# Fitting a nanobody to a HIT family protein

How can a binder cover exposed aromatic rings while accommodating the charged groups around them? That is the problem posed by this loop-rich site on a HIT family protein from Actinomycetota. Every structure and binding outcome here is computed, not measured.

Target sequence: MADVPVPAGCYSCSISARLGALPVRDATWVEGGWYLAHNFEGGLPGWFVLVPQRHVLALDELTEAEGEAMGRLLVRVTAALRAVVGCTKTYTLLLAEKPGFAHLHVHVVPRMPDLPPDRVGPRIFGYADDEPVAERERDRISGLVRDHLASH

Starting nanobody: QVQLQESGGGLVQAGGSLRLSCTVSGRIDDTDTMGWFRQAAGKGREFVAAMKWSGRIIYHTDSVKGRFTISKDSAKNTMYLQMNSLKPEDTAVYYCAHYPGSSLFGLGDGDVNWGQGTQVTVSS

Modelled complex:
């Protein structure tokens, strides 16, 4: 694992370097070595990613402290999503295998009560083909999620 | 597997414009993503803009919004980055990238293909 080549152009590292200067949609929350951001791709509002600031490629490369923080954050983030967008459940997925985007990121995806059957489960990634959620809407949702996290 | 060739970099005064080109050899599906990255000296590589080959723009980083425009010419199999109102902070090597498959983050196979980069230098 320490010998795995870091691909040129790690998107997540570029975000980690700029967290203090980013809009709320790209830096919704920072805690315990992690940041939370709204997915910029696709048409499902409230789809977030939870990302370690350190360049980590796989779950087993996390420190114990990073893993503990991830667990606490996932509980709080999923509760915030439920409150903000009204999902009945969340999907949590970790793939992180594409070059440039292989830096570990955990998808936290709102399972809305009325999803079309062809968008349920792993098919949720079909939303990447839809028009992206407008930046203003991503900012609105991200602001509400941030506010929930700050008060709970 | 596709190959990418950037062109159009150079030296320009602040406030000026440049258009970068990325010519792609090989097949590109409409659901594939094409993107521009940049890397300033001593810094990490920054994602600048992306579009689906269908023509849908999916991302511009905030620092370039309103100034840079990603586009394509399907007949020439070429992606462009039009850079206006250039600032010294835009000085970087600019790379194009091709992502086979429907999502930057999700399920799908294929290696990302990178160009060699083109230097953009913006003098004050």

Residues are numbered sequentially along each chain, not by an antibody scheme. Each mutant alters the nanobody and is compared with the working design, the best so far.

## 1. L107E

Binder L107, in CDR3, rests against target L95. Is predicted binding preserved, improved or reduced following L107E?

Reduced. Glutamate keeps that contact and hydrogen-bonds to target H105, H107 and the A96 backbone, but binder S103 and L104 lose their hydrogen bonds to target E41. Those losses, or the cost of burying a charge, may outweigh the new bonds.

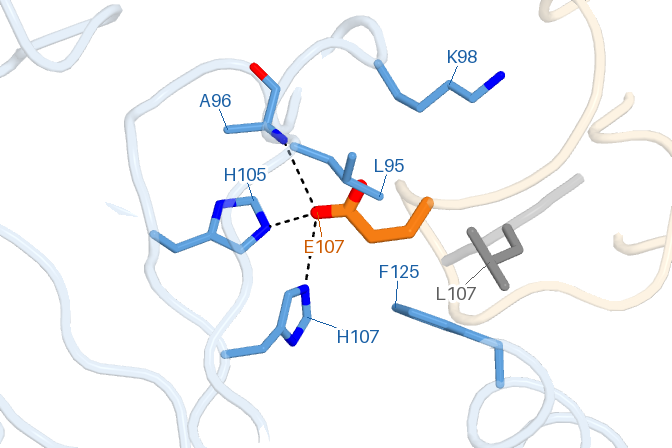
L107E near target L95, H105 and H107, with the old binder laid onto the new pose; old side chain gray, new orange, target residues blue. Here and below, any dashes link polar atoms that lie close in one sampled model; a bond that most other predictions lack is treated as absent in the text.

## 2. R56I

Binder R56, in CDR2, lies along target D130, E131 and P132. Say we introduce R56I: gain, loss or no real change in modelled binding?

A gain, so I56 joins the working design. Isoleucine touches the same residues. Arginine had no salt bridge here despite the nearby acids, so a compact nonpolar group may cover this stretch more economically.

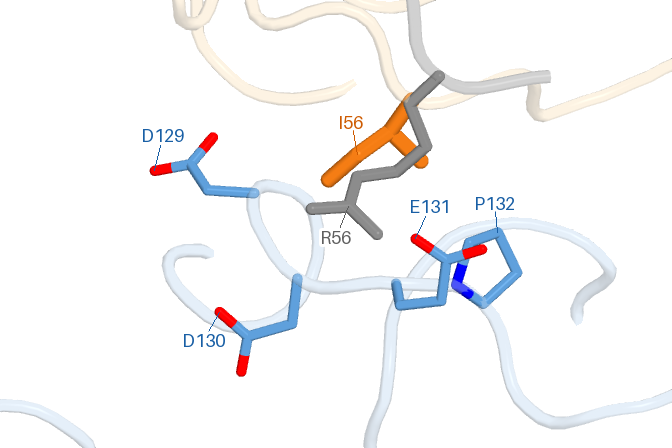
R56I beside target D130, E131 and P132.

## 3. S102G + L107Q

In CDR3, binder S102 grazes target E41, F125, A128 and D129 in the starting model, while L107 meets target L95. True or false: S102G + L107Q leaves predicted binding about equal?

False; it improves, and both changes stay. The new residues make only glancing contacts, but binder G101 gains a backbone hydrogen bond to target K98. Glycine may let the loop settle, though this mutant cannot separate the two changes.

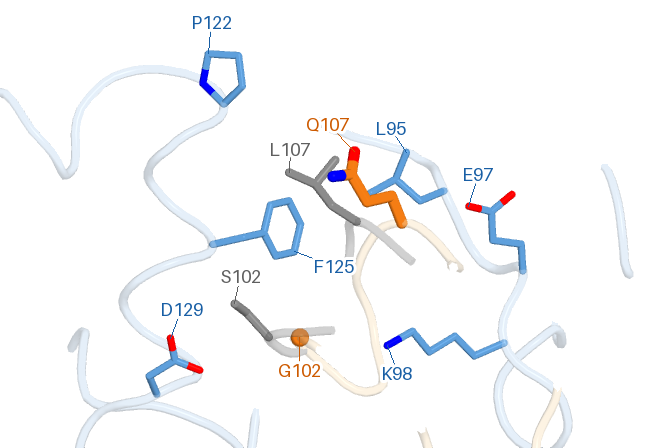
S102G + L107Q amid target L95, E97, K98, F125 and D129.

## 4. G102W

Binder G102 only brushes target E41 and K98. Does G102W preserve, improve or reduce computed binding?

It reduces it greatly. Tryptophan reaches target F125 and G126, but the bond from binder G101 to target K98 disappears. The loop's shape probably matters more than the added surface.

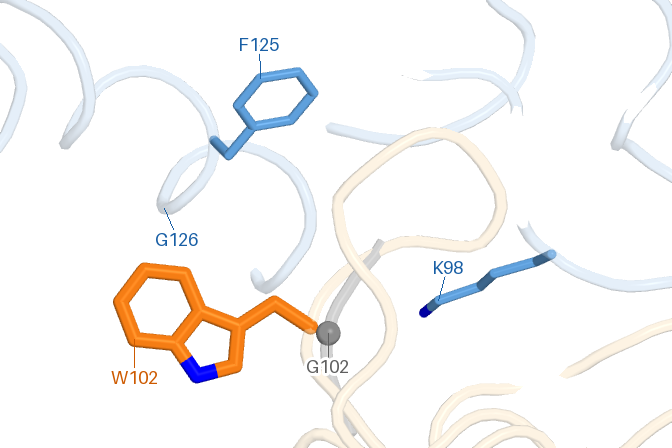
G102W with target K98, F125 and G126.

## 5. V112T

Binder V112, in CDR3, sits against target P99. Would V112T bring a predicted gain, a loss or no real change?

A gain, and T112 is kept. Threonine, similar in shape but more polar, holds that contact. Binder F37 now meets target F101, binder Y99 meets target P99, and binder D62 forms a salt bridge with target R18. The benefit may be indirect.

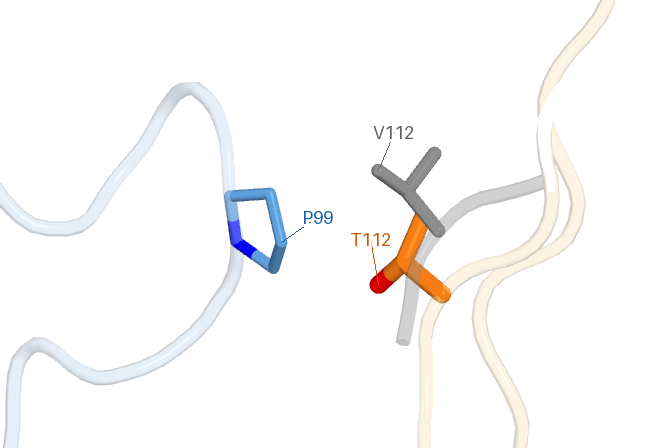
V112T against target P99.

## 6. Y59W

Binder Y59, in CDR2, leans on target Y11 and F40. True or false: the Y59W mutant and the working design are predicted to bind about equally?

False; the mutant fares far worse. Tryptophan touches both rings, but binder I58, Y99 and F105 lose contact with target P132, P99 and Y11, respectively. The larger ring may shift the whole fit.

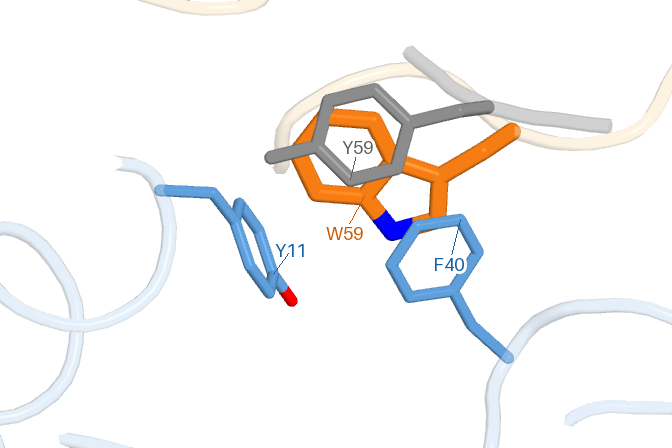
Y59W beside target Y11 and F40.

## 7. G102S

Binder G102 has only light contact with target E41 and K98. Is modelled binding preserved, improved or reduced when G102S restores the original residue?

Sharply reduced. Serine skims more of the target, yet binder G101 loses its bond to target K98, as it does with tryptophan. Even a small side chain seems to disturb this turn, suggesting that glycine contributes to the gain in mutant 3.

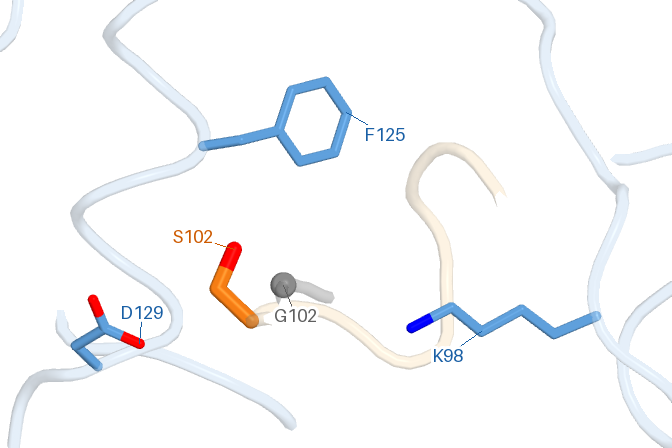
G102S near target K98, F125 and D129.

## 8. L104V

Binder L104, in CDR3, contacts target F40 and F101, and its backbone hydrogen-bonds to target E41. Suppose we make L104V: predicted gain, loss or no real change?

A large loss. Valine keeps the hydrogen bond and target F101 but loses F40. It is probably too short to bridge the two rings.

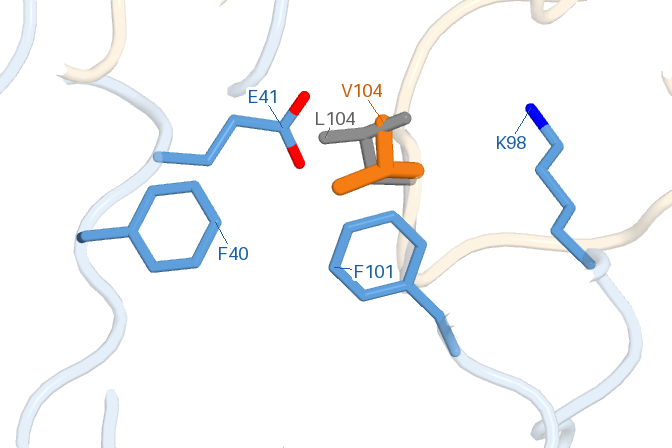
L104V among target F40, E41 and F101.

## 9. I56K

Binder I56 covers target D130, E131 and P132. True or false: I56K makes little difference to computed binding?

False; it is much weaker. Lysine retains only target E131 and forms no salt bridge. As with arginine, a long, flexible cation appears to fit less well than isoleucine, however acidic the surroundings.

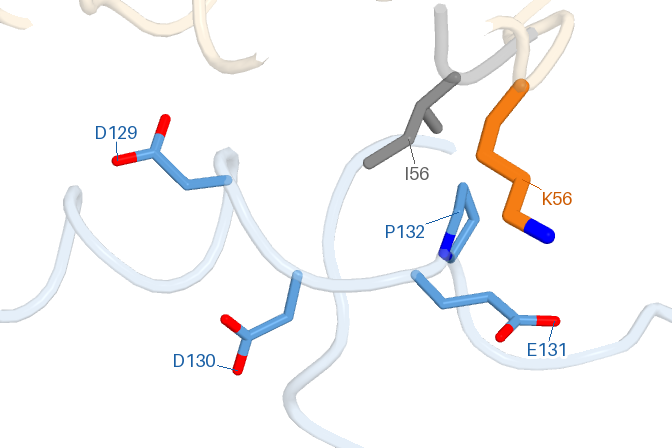
I56K alongside target D130, E131 and P132.

## 10. Y59T

Binder Y59 spans target Y11 and F40. Following Y59T, is predicted binding preserved, improved or reduced?

Reduced. Threonine reaches only target F40, and binder F47 loses its own contact with that ring. With both smaller and larger replacements falling behind, tyrosine seems well sized for this spot.

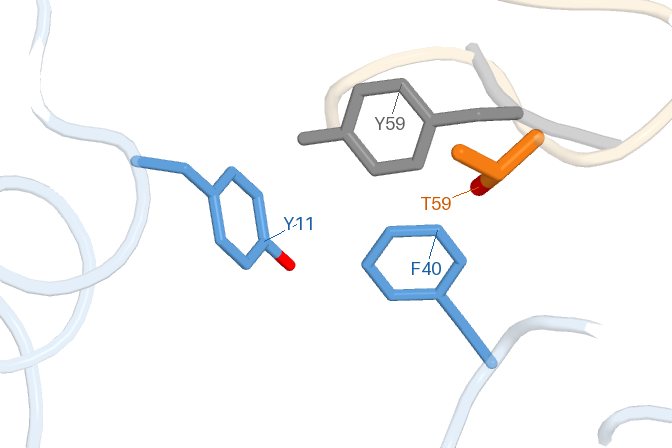
Y59T near target Y11 and F40.

## 11. S103G

Binder S103, in CDR3, hydrogen-bonds to target E41, touches F125 and bonds through its backbone to K98. Say we try S103G: gain, loss or no real change in expected binding?

A heavy loss. Glycine trades all of these for a backbone bond to target D129, and binder F47 leaves target Y11 and F40. The serine hydroxyl likely helps anchor the loop.

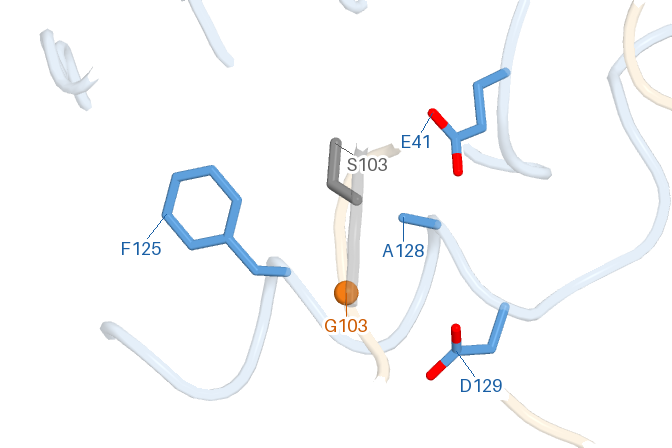
S103G with target E41, F125, A128 and D129.

## 12. I57V

Binder I57, in CDR2, makes only marginal contact with target P132. True or false: the I57V mutant is predicted to bind about as well as the working design?

False; it does better, and V57 is carried forward. Valine is just as peripheral, while a backbone bond to target K98 moves from binder G101 to G102. The contacts do not explain the gain.

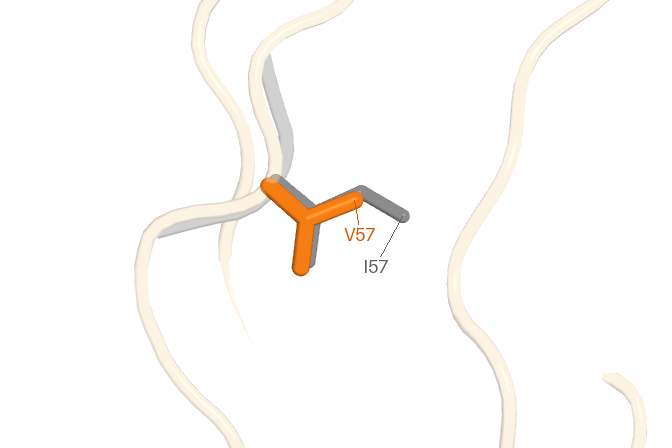
I57V, with no target residue close enough to be drawn.

## 13. S103D

Binder S103 bonds to target E41 and K98 and lies against F125. Does S103D preserve, improve or reduce modelled binding?

It reduces it severely. Aspartate keeps the backbone bond to target K98 and touches A128, but puts a negative charge beside E41. Repulsion probably compounds the loss of the hydroxyl, which glycine also lacks.

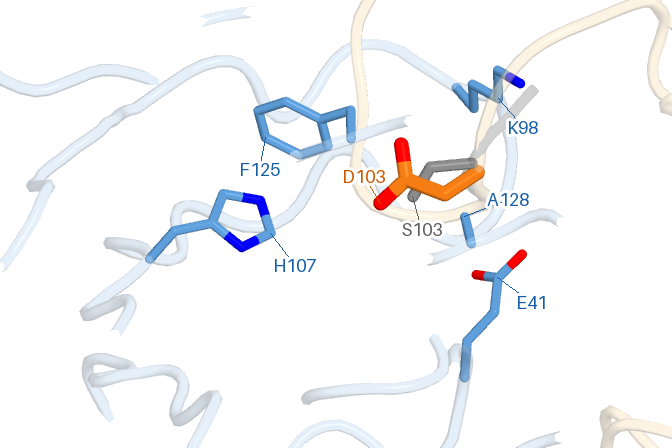
S103D near target E41, K98, F125 and A128.

## 14. L104F

Binder L104 bridges target F40 and F101. With L104F, is a gain, a loss or no real change predicted?

A large loss. Phenylalanine keeps both contacts and the backbone bond to target E41, but binder G102 loses its bond to target K98 and binder S103 leaves target F125. Where valine seems too short, this ring may crowd the loop.

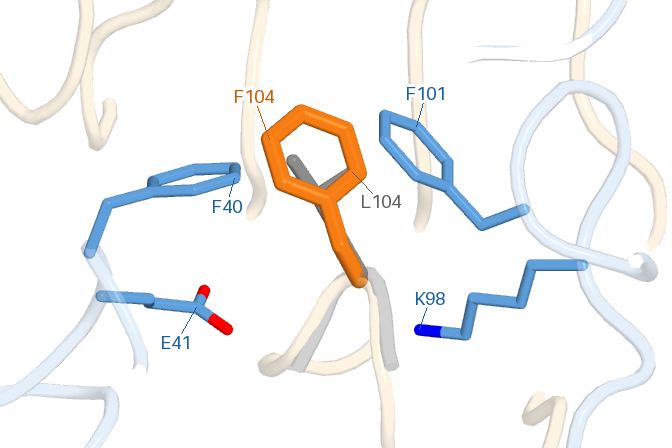
L104F among target F40, E41, K98 and F101.

## 15. G101M

Binder G101, in CDR3, just grazes target K98. True or false: G101M leaves computed binding about the same?

False; it weakens. Methionine bonds to target K98 through its backbone, but its side chain finds no partner, and binder K52 switches its salt bridge from target D129 to E41. Lost loop flexibility may be responsible.

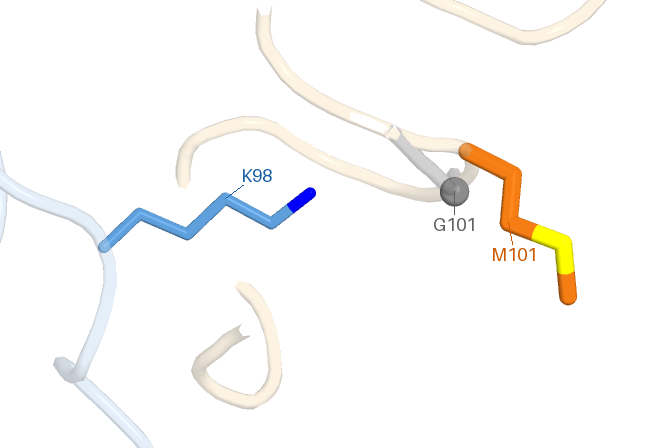
G101M beside target K98.

## 16. Y99R

Binder Y99, in CDR3, lies against target K98, P99 and F101 and hydrogen-bonds to the P99 backbone. Is predicted binding preserved, improved or reduced by Y99R?

Greatly reduced, and the pose is too uncertain to assign contacts. Losing the ring and placing a positive charge near target K98 are plausible causes.

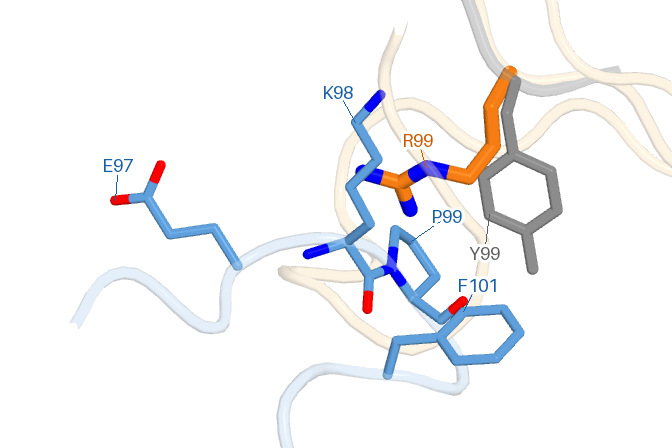
Y99R laid onto the earlier design's pose, near target E97, K98, P99 and F101.

## 17. Y99S

Binder Y99 again starts against target K98, P99 and F101. Say we substitute Y99S: gain, loss or no real change in modelled binding?

A large loss. Serine hydrogen-bonds to target K98 but gives up P99 and F101. Together with the arginine result, this suggests that polar groups cannot replace the ring's broad contact.

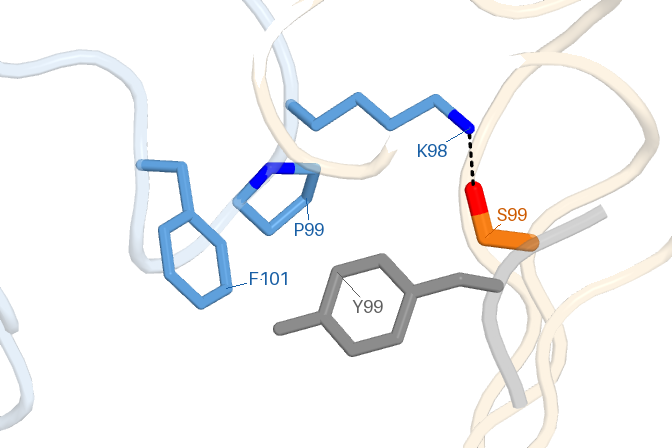
Y99S with target K98, P99 and F101.

## What this target wants

The best design is mutant 12, carrying R56I + I57V + S102G + L107Q + V112T. It is predicted to bind far better than the starting nanobody, with a confidently modelled interface.

Final sequence: QVQLQESGGGLVQAGGSLRLSCTVSGRIDDTDTMGWFRQAAGKGREFVAAMKWSGIVIYHTDSVKGRFTISKDSAKNTMYLQMNSLKPEDTAVYYCAHYPGGSLFGQGDGDTNWGQGTQVTVSS

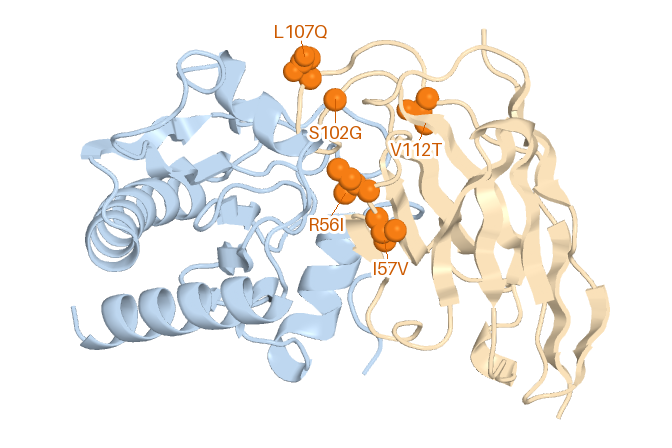
The final complex, target pale blue and binder pale orange, with side chains that differ from the start as orange spheres.

The predictions favor closely sized nonpolar and aromatic groups against target Y11, F40 and F101: tyrosine at binder 59 and 99, and leucine at 104. Binder F47 and F105 also contact these rings extensively, though neither is varied here.

In CDR3, they favor glycine at 101 and 102, where the backbone runs past target K98, serine at 103 to bond with target E41, and threonine at 112 against target P99. In CDR2, isoleucine at 56 suits target D130 to P132. Valine at 57 is preferred for unclear reasons, and the contribution of binder Q107 remains unresolved.

They disfavor long cations at binder 56 or 99, acids at 103 or 107, added side chains at 101 or 102, and either growing or shrinking 59 and 104. Throughout, a new contact seems worth little if it unsettles its neighbours.